The target was a four helix bundle protein from Xanthomonadales.

Target sequence (residues cited without a prefix): MERSLVYAKSVVWAKSMRLAQLVLLLSRRLPRDERFGIRSQLTRAATSVPSNIAEGWVRESRREKVQFLAIAHGSLAELHTQLLLCCRIQWLDPQETEPAFALADEIGRMLTALRRKWSTSEKAGTEPDPPPPSTRLPASTDE

Starting antibody Fv (heavy chain H: and light chain L:, each numbered sequentially): VH: QVQLVQSGAEVKKPGASVKVSCKASGYTFTTSSIHWVRQAPGQGLEWMGYINAKVDAIKYNEKFRGKATMTSDTSASTAYMELSSLRSDDTAVYYCARAARDSLAFAYWGQGTTVTVSS VL: DIVMTQSPSTLSASVGDRVTITCKASQDIIFFLAWYQQKPGKAPKLLISDATTLQSGVPSRFSGSGSGTEFTLTISSLQPDDFATYFCQQSYDLPWTFGQGTKLEIK

The two are predicted to dock like this:
């Protein structure tokens, strides 16, 4: 059995899997009567991020790759919003969510950089760039 | 390089108050909570609470509610903890700490501030 | 509050020994467990996060294991620098709580 798939070697996928893990654990703290409410929406958004990153990675055309990364990015924004809402209504503690927010911010910057890079390459009709190293993303904080 | 530098040792009489500072450097102050942990002489560690300036949140261990007041000054990248109505059993080393970026474990600690309360 | 109970409270050992310290939680904390080393007059130093993740710069003779309610810190071959007090700490639920500590002394 292959030890890793192509997307499993990417930093953005690995971090998105960690984010999903953290969010699924946090979701267990939400009220039980929210099983079909925000808890369900949160877990769906969390698992959608790495799933769409993986799908984009295996697509052949850069147009399709960018499309799936955009879907992943949208799911990330949904997840971020839902976590923030849960904190504001005190269903989740802000300290306990800090690692998830840090990962979400980092993944968002990575998705932005990848989408721009691959859109530019598609417009130019050039060869794919080599994958960026894990430290290429700027060390800036939220902005 | 993340650093937390605390104010110096304090000797106080019962009934007084003391304010301990924790100056952070090496990261954007508002991106992480500052926690306070106390250690009485010869004793273990006790979590007192945290302050998070980004979401304007403060959380106290109920044991220290009313005893400890946590504040921060974002422009100075400094967290504060004030202890009021000091008693001899408030004698301890008080640490500030910050969690690792990717876990809830305290990767960064101040050097500690010894507060001694004696008559 | 989640009570963290360490055993033993004091452990005497010689350089080269394999030592084990256990930490029991009063309820399931999954993997939200950290181990710290503290020497007299110094702040605690993080060794292990998330029950098993060794921190950068910590010697590989340190390892953590366990999940749920029972956790173990192991030092595979004790060195002179390892004589210290060790604490576990849960970060599953507020208030976060520490074990009472295990003092590791030279025999």
């Amino acid at each position: 059995m292959e030890r890793s798939l192509v997307y499993a070697k990417s930093v953005v996928w690995a971090k998105s899997m960690r984010l999903a893990q953290l969010v699924l654990l946090l979701s267990r703290r939400l009220p039980r009567d929210e099983r079909f409410g925000i808890r369900s929406q949160l877990t769906r958004a969390a698992t959608s991020v790495p799933s769409n990153i993986a799908e984009g990675w295996v697509r052949e055309s850069r147009r399709e790759k960018v499309q799936f990364l955009a879907i992943a990015h949208g799911s990330l924004a949904e997840l971020h919003t839902q976590l923030l809402l849960c904190c504001r209504i005190q269903w989740l503690d802000p300290q306990e969510t800090e690692p998830a927010f840090a990962l979400a911010d980092e993944i968002g910057r990575m998705l932005t950089a990848l989408r721009r890079k691959w859109s530019t390459s598609e417009k130019a009709g050039t060869e794919p760039d080599p994958p960026p190293p894990s430290t290429r993303l700027p060390a800036s904080t939220d902005e | 390089q993340v650093q937390l530098v605390q104010s110096g040792a304090e000797v106080k009489k019962p009934g007084a108050s003391v304010k301990v500072s924790c100056k952070a450097s090496g990261y954007t102050f508002t991106t992480s909570s500052i926690h306070w942990v106390r250690q009485a002489p010869g004793q273990g560690l006790e979590w007192m609470g945290y302050i998070n300036a980004k979401v304007d949140a403060i959380k106290y261990n109920e044991k220290f509610r009313g005893k400890a007041t946590m504040t921060s000054d974002t422009s100075a990248s400094t967290a504060y903890m004030e202890l009021s109505s000091l008693r001899s059993d408030d004698t301890a080393v008080y640490y500030c700490a910050r969690a690792a970026r990717d876990s809830l474990a305290f990767a960064y600690w101040g050097q500690g501030t010894t507060v001694t309360v004696s008559s | 509050d989640i009570v963290m109970t360490q055993s033993p409270s004091t452990l005497s050992a010689s350089v080269g020994d394999r030592v084990t310290i256990t930490c029991k939680a009063s309820q399931d904390i999954i993997f939200f467990l950290a181990w710290y080393q503290q020497k007299p007059g110094k702040a605690p130093k993080l060794l292990i996060s998330d029950a098993t993740t060794l921190q950068s710069g910590v010697p590989s003779r340190f390892s953590g294991s366990g999940s749920g309610t029972e956790f173990t810190l192991t030092i595979s071959s004790l060195q002179p620098d390892d004589f210290a007090t060790y604490f576990c700490q849960q970060s599953y639920d507020l208030p976060w709580t520490f074990g009472q500590g295990t003092k590791l002394e030279i025999k």

Every structure and binding outcome below was computed, and none was measured.

## Variant 1: H:K59N

Under H:K59N, in CDR-H2, predicted binding to the target was worse. H:Lys59 had only grazed Asp93, yet with asparagine the complex could not be modelled reliably. A long, positive side chain probably complemented that acidic loop residue even without close contact. The starting sequence remained the working design.

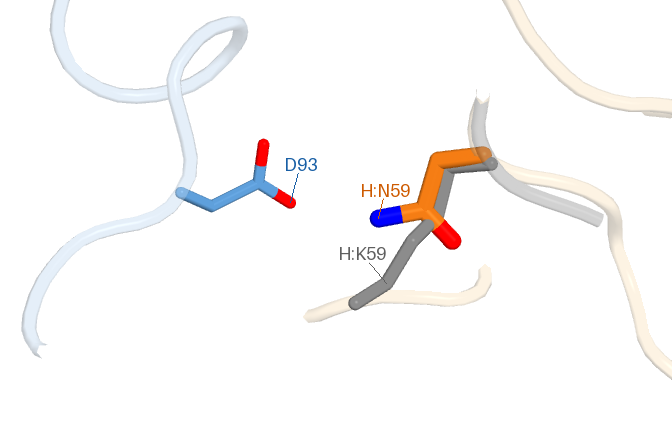
H:K59N is shown beside Asp93, with the old side chain gray, the new one orange and the target's residues blue. Each close-up shows one of several predicted models, with close polar atoms joined by dashes; the text goes by what most predictions agree on, which may be fewer bonds.

## Variant 2: H:S32R

With H:S32R in CDR-H1, the variant was predicted to outperform the working design, and replaced it. Serine had scarcely reached Glu98, whereas arginine lay against it and formed salt bridges to both Glu98 and Asp142. Length and positive charge appeared to suit this acidic patch. Elsewhere, H:Arg101 gained a salt bridge to Glu106 and H:Asp102 a backbone hydrogen bond to Arg18, while H:Ser33 lost its hydrogen bond to Gln95.

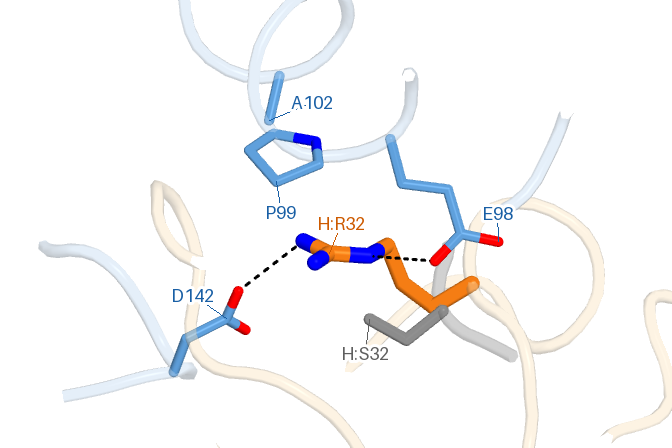
H:S32R is shown with Glu98, Pro99, Ala102 and Asp142.

## Variant 3: H:Y108F

Variant H:Y108F, in CDR-H3, behaved in the model as a binder roughly equivalent to the working design. Tyrosine had hydrogen-bonded to the backbone of Thr141, and phenylalanine rested against Glu143 instead. The hydroxyl therefore seemed dispensable, but the substitution was not kept.

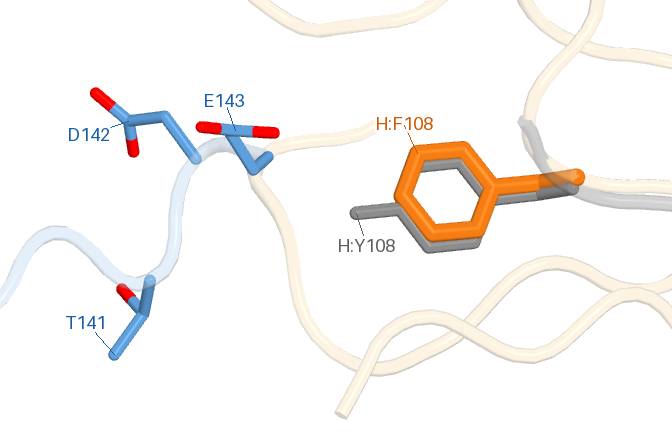
H:Y108F is shown with Thr141, Asp142 and Glu143.

## Variant 4: H:Y108L

Under H:Y108L, predicted binding was far worse, and tyrosine stayed. Leucine could not supply the hydrogen bond to Thr141, and no dependable binding arrangement emerged. Since phenylalanine also lacked the hydroxyl and had been tolerated, the likelier cause was loss of the aromatic ring.

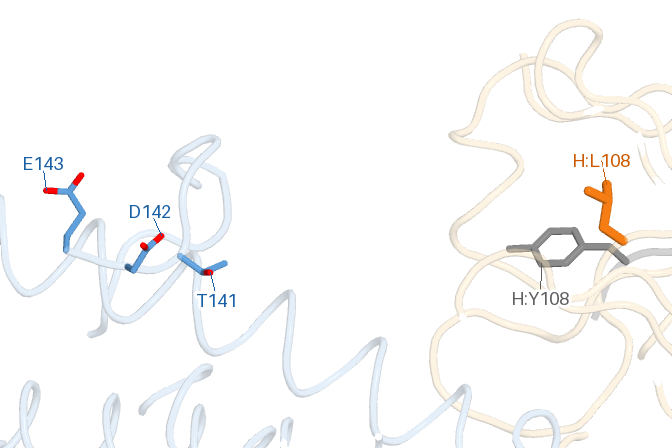
H:Y108L is shown near Thr141, Asp142 and Glu143.

## Variant 5: L:D50T

The CDR-L2 substitution L:D50T fell far below the working design in the predictions and was dropped. Aspartate had formed a salt bridge with Arg18 on a target helix. With neutral threonine the antibody's placement became uncertain, suggesting that this charge pair helped anchor the light chain.

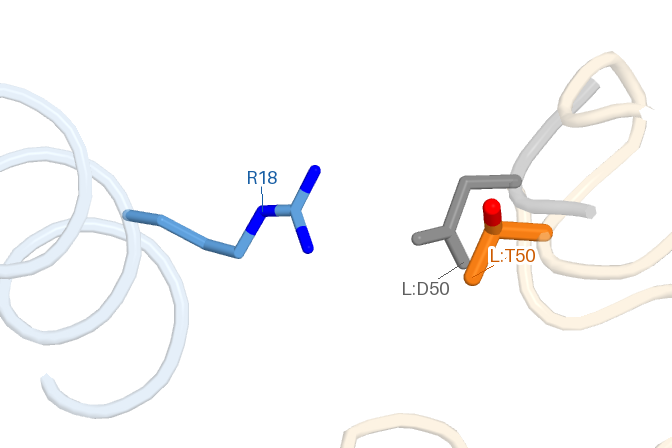
L:D50T is shown beside Arg18.

## Variant 6: H:T31E

Variant H:T31E, in CDR-H1, was modelled as about equal to the working design and was not adopted. Threonine and glutamate both merely brushed Glu98, perhaps too lightly for the added negative charge to matter.

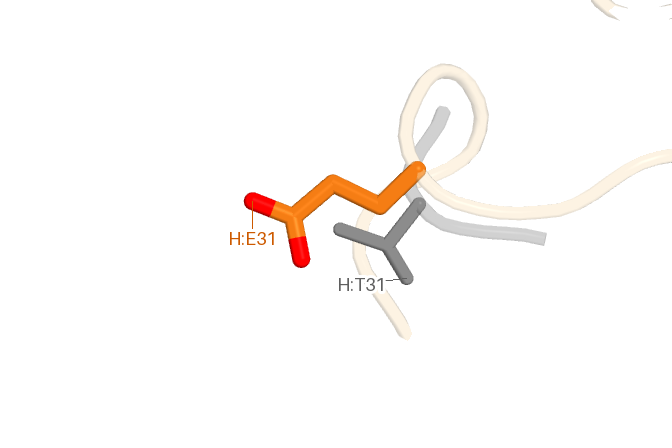
H:T31E is shown with no target residue close enough to be drawn.

## Variant 7: H:Y50H

Under H:Y50H, in CDR-H2, computed binding was much poorer. Tyrosine had hydrogen-bonded to Asp93 and pressed against both Asp93 and Gln95, while histidine yielded no trustworthy model of the complex. The smaller ring probably lacked the reach to do both jobs. Tyrosine was retained.

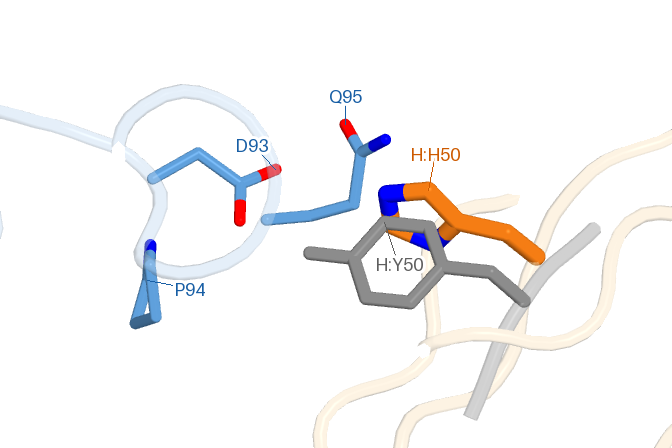
H:Y50H is shown with Asp93, Pro94 and Gln95.

## Variant 8: H:V55Y

Carrying H:V55Y in CDR-H2, the variant surpassed the working design in predicted binding and took its place. Valine had touched only Pro94. Tyrosine kept that contact and extended to Leu84, Cys87 and Arg88, so the gain plausibly came from covering a largely nonpolar helical surface beyond valine's reach.

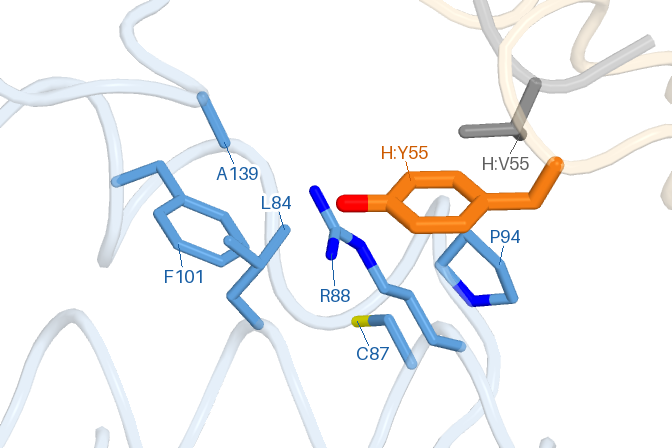
H:V55Y is shown with target residues including Leu84, Cys87, Arg88 and Pro94.

## Variant 9: H:R101N

Variant H:R101N, in CDR-H3, was predicted to be a compromised binder and was set aside. Arginine had formed salt bridges with Glu106 and Glu143, although it lay near the like-charged Arg109. Asparagine made only glancing contact with Glu98, Pro99, Ala102 and Thr141. Losing the bridges apparently outweighed any relief from repulsion.

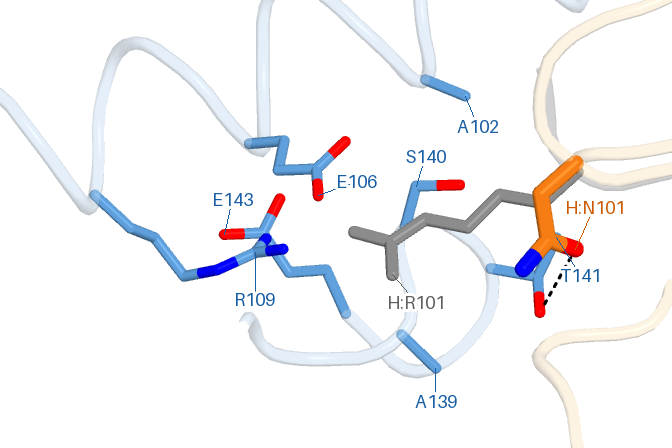
H:R101N is shown with target residues including Ala102, Glu106, Arg109 and Glu143.

## Variant 10: L:Y92A

Under L:Y92A, in CDR-L3, modelled binding was weaker, so tyrosine stayed. The backbone hydrogen bond to Arg29 survived, and the local contacts thus did not explain the result. Farther away, H:Arg32 lost its packing against Glu98 and H:Arg101 its salt bridge to Glu143, hinting that the ring helped position the antibody.

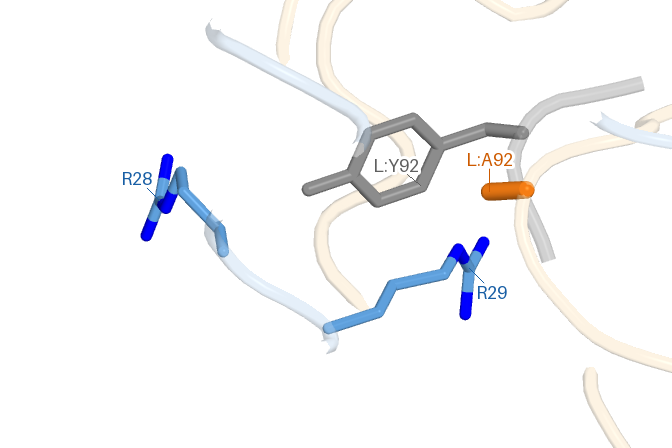
L:Y92A is shown with Arg28 and Arg29.

## Variant 11: H:N52H

The CDR-H2 substitution H:N52H outperformed the working design in the predictions and was carried forward. Asparagine had hydrogen-bonded to Glu98, whereas histidine settled against Pro94. The salt bridge from H:Arg101 to Glu143 also disappeared. Aromatic rings often pack well with proline, and that contact may have been worth more than polar interactions for which water competes.

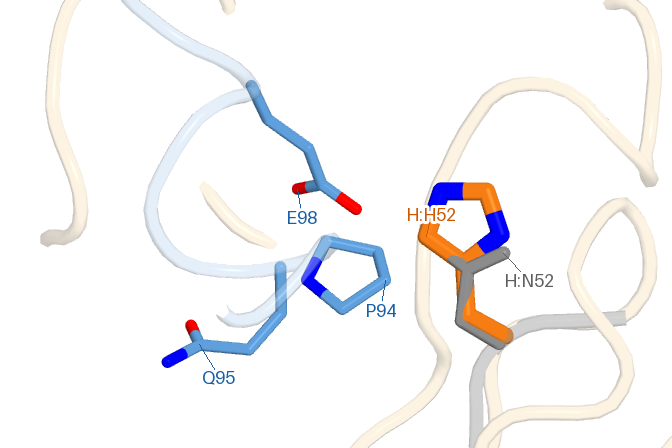
H:N52H is shown with Pro94, Gln95 and Glu98.

## Variant 12: L:W96M

Variant L:W96M, in CDR-L3, behaved in the model as an improved binder and became the working design. Tryptophan had packed against Gln95, which methionine hardly touched, so the contacts did not account for the gain. A smaller, flexible side chain may have let neighbouring loops sit more comfortably.

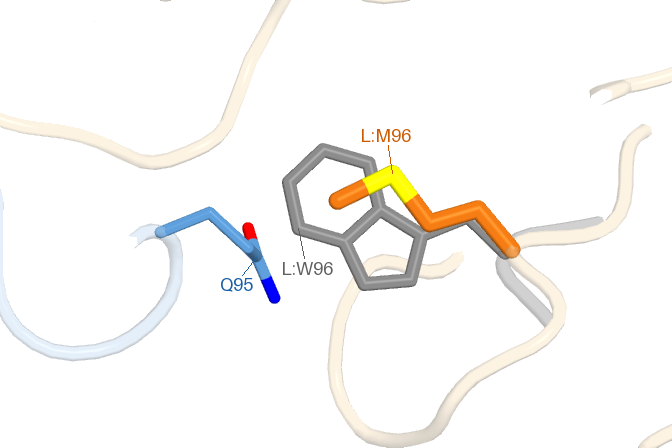
L:W96M is shown beside Gln95.

## Variant 13: L:F31Q

Under L:F31Q, in CDR-L1, predicted binding fell sharply, and the variant was discarded. Phenylalanine had lain across Arg18, Gln21, Leu22 and Leu25, but glutamine held no lasting contact. H:Tyr55 also lost its contact with Arg88. A new salt bridge from H:Arg32 to Glu143 and packing of H:Asp102 against Leu103 apparently could not offset uncovering this partly hydrophobic helix face.

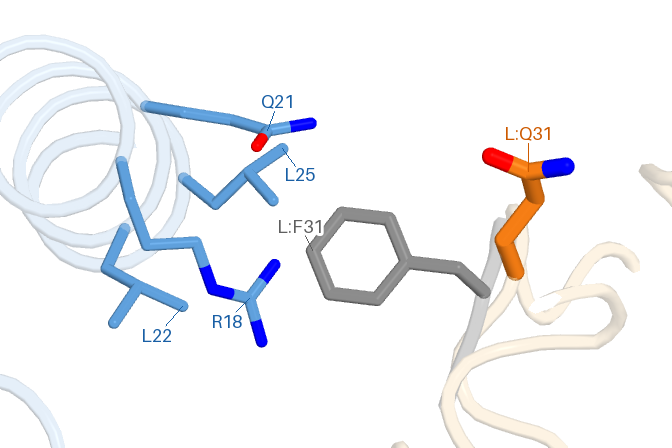
L:F31Q is shown with Arg18, Gln21, Leu22 and Leu25.

## Variant 14: L:I30L

With L:I30L in CDR-L1, the variant approximately matched the working design in computed binding. Both isomers rested on Leu25, suggesting that either hydrophobic shape served. Isoleucine was kept.

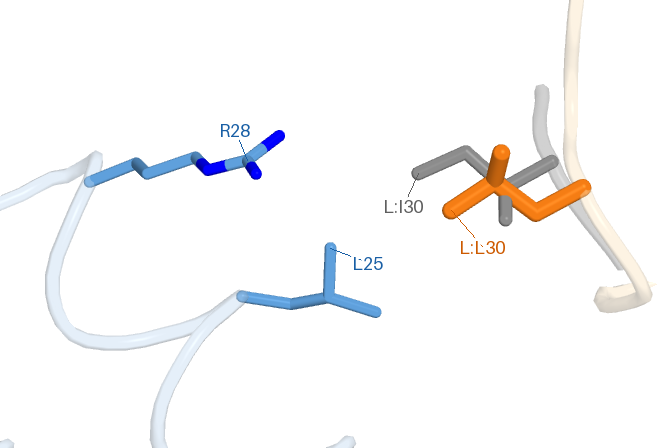
L:I30L is shown with Leu25 and Arg28.

## Variant 15: L:F31R

Variant L:F31R was modelled as a severely compromised binder and was rejected. Arginine maintained none of phenylalanine's contacts, although H:Asp102 gained a backbone hydrogen bond to Arg18. As with glutamine, a polar side chain seemed a poor replacement for a ring lying on Leu22 and Leu25.

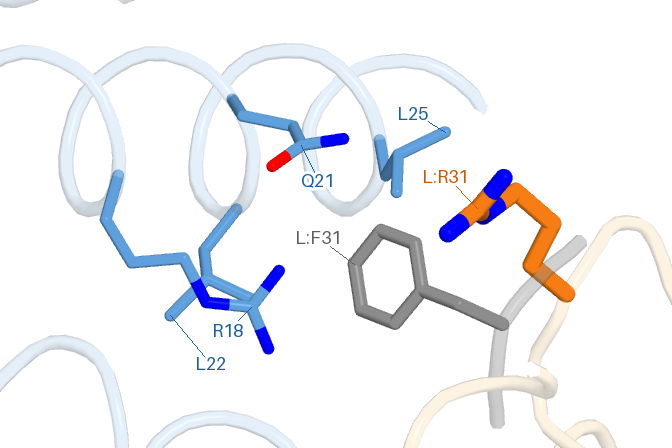
L:F31R is shown with Arg18, Gln21, Leu22 and Leu25.

## Variant 16: H:T28E

Under H:T28E, in CDR-H1, predicted binding was essentially unaffected, and threonine stayed. It had only skimmed Asp142, and glutamate found no consistent partner, as would be expected at the edge of an interface.

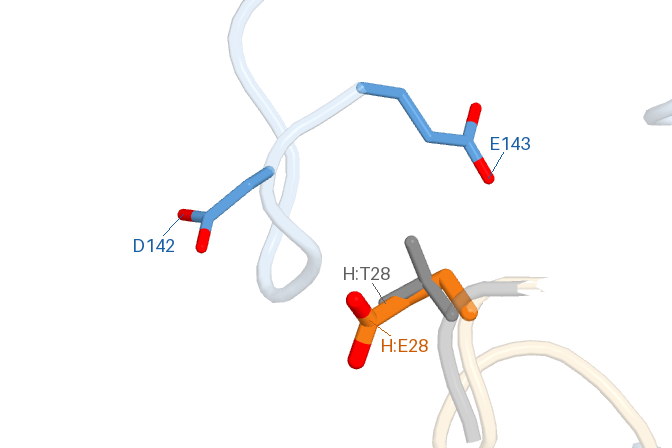
H:T28E is shown with Asp142 and Glu143.

## Variant 17: L:F31E

The substitution L:F31E was predicted to underperform the working design by a wide margin and was not kept. Of phenylalanine's contacts, glutamate retained only a faint touch on Gln21, and it formed no salt bridge with Arg18. In the heavy chain, H:Arg32 gained a salt bridge to Glu143 and H:His52 engaged Glu98, while H:Tyr55 lost Arg88 and H:Ala57 lost Pro94. Neutral, positive and negative polar replacements had all fared badly, which pointed to lost hydrophobic packing as the common cause.

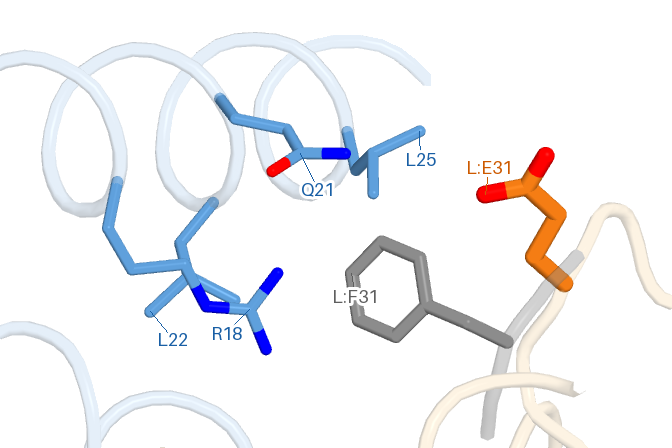
L:F31E is shown with Arg18, Gln21, Leu22 and Leu25.

## The final design and the target's preferences

The best design combined H:S32R, H:N52H, H:V55Y and L:W96M. Its interface was modelled with confidence, and its predicted binding was far better than that of the starting design.

Final sequence: VH: QVQLVQSGAEVKKPGASVKVSCKASGYTFTTRSIHWVRQAPGQGLEWMGYIHAKYDAIKYNEKFRGKATMTSDTSASTAYMELSSLRSDDTAVYYCARAARDSLAFAYWGQGTTVTVSS VL: DIVMTQSPSTLSASVGDRVTITCKASQDIIFFLAWYQQKPGKAPKLLISDATTLQSGVPSRFSGSGSGTEFTLTISSLQPDDFATYFCQQSYDLPMTFGQGTKLEIK

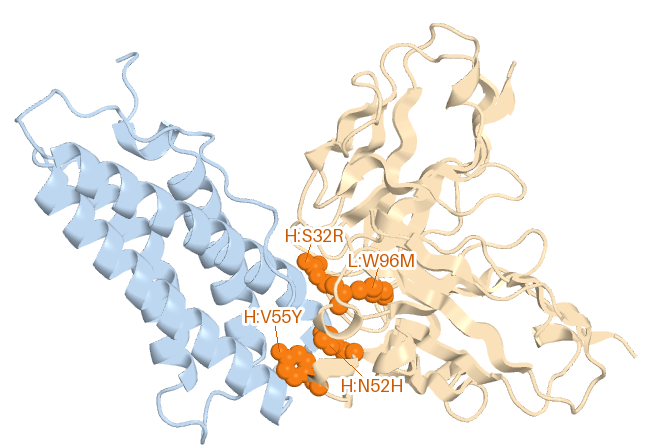
The whole final complex is shown with the target pale blue, the binder pale orange and the side chains that differ from the start as orange spheres.

On the light chain, the predictions favored hydrophobic cover flanked by acidic residues. L:Ile30, L:Phe31 and L:Phe32 covered the helix face around Leu22 and Leu25, while L:Asp50 and L:Asp93 paired with Arg18 and Arg29, respectively. L:Tyr92 was preferred to alanine and L:Met96 to tryptophan, for reasons their own contacts left open.

On the heavy chain, they favored rings around Asp93, Pro94 and Gln95: H:Tyr50 for hydrogen bonding and packing, H:His52 against the proline, and H:Tyr55 reaching on to Leu84, Cys87 and Arg88. Long, positive side chains suited the acidic surroundings, with H:Arg32 against Glu98 and H:Lys59 forming a salt bridge to Asp93 in the final model. H:Arg101 and an aromatic ring at H:108 were also preferred, although neither featured in the final interface.

The changes to avoid, according to the predictions, were above all a polar residue at L:31, loss of the acid at L:50, a shorter ring at H:50 and loss of the ring at H:108. Replacing H:Lys59 or H:Arg101 with asparagine cost less, and adding glutamate at H:28 or H:31 offered no clear benefit.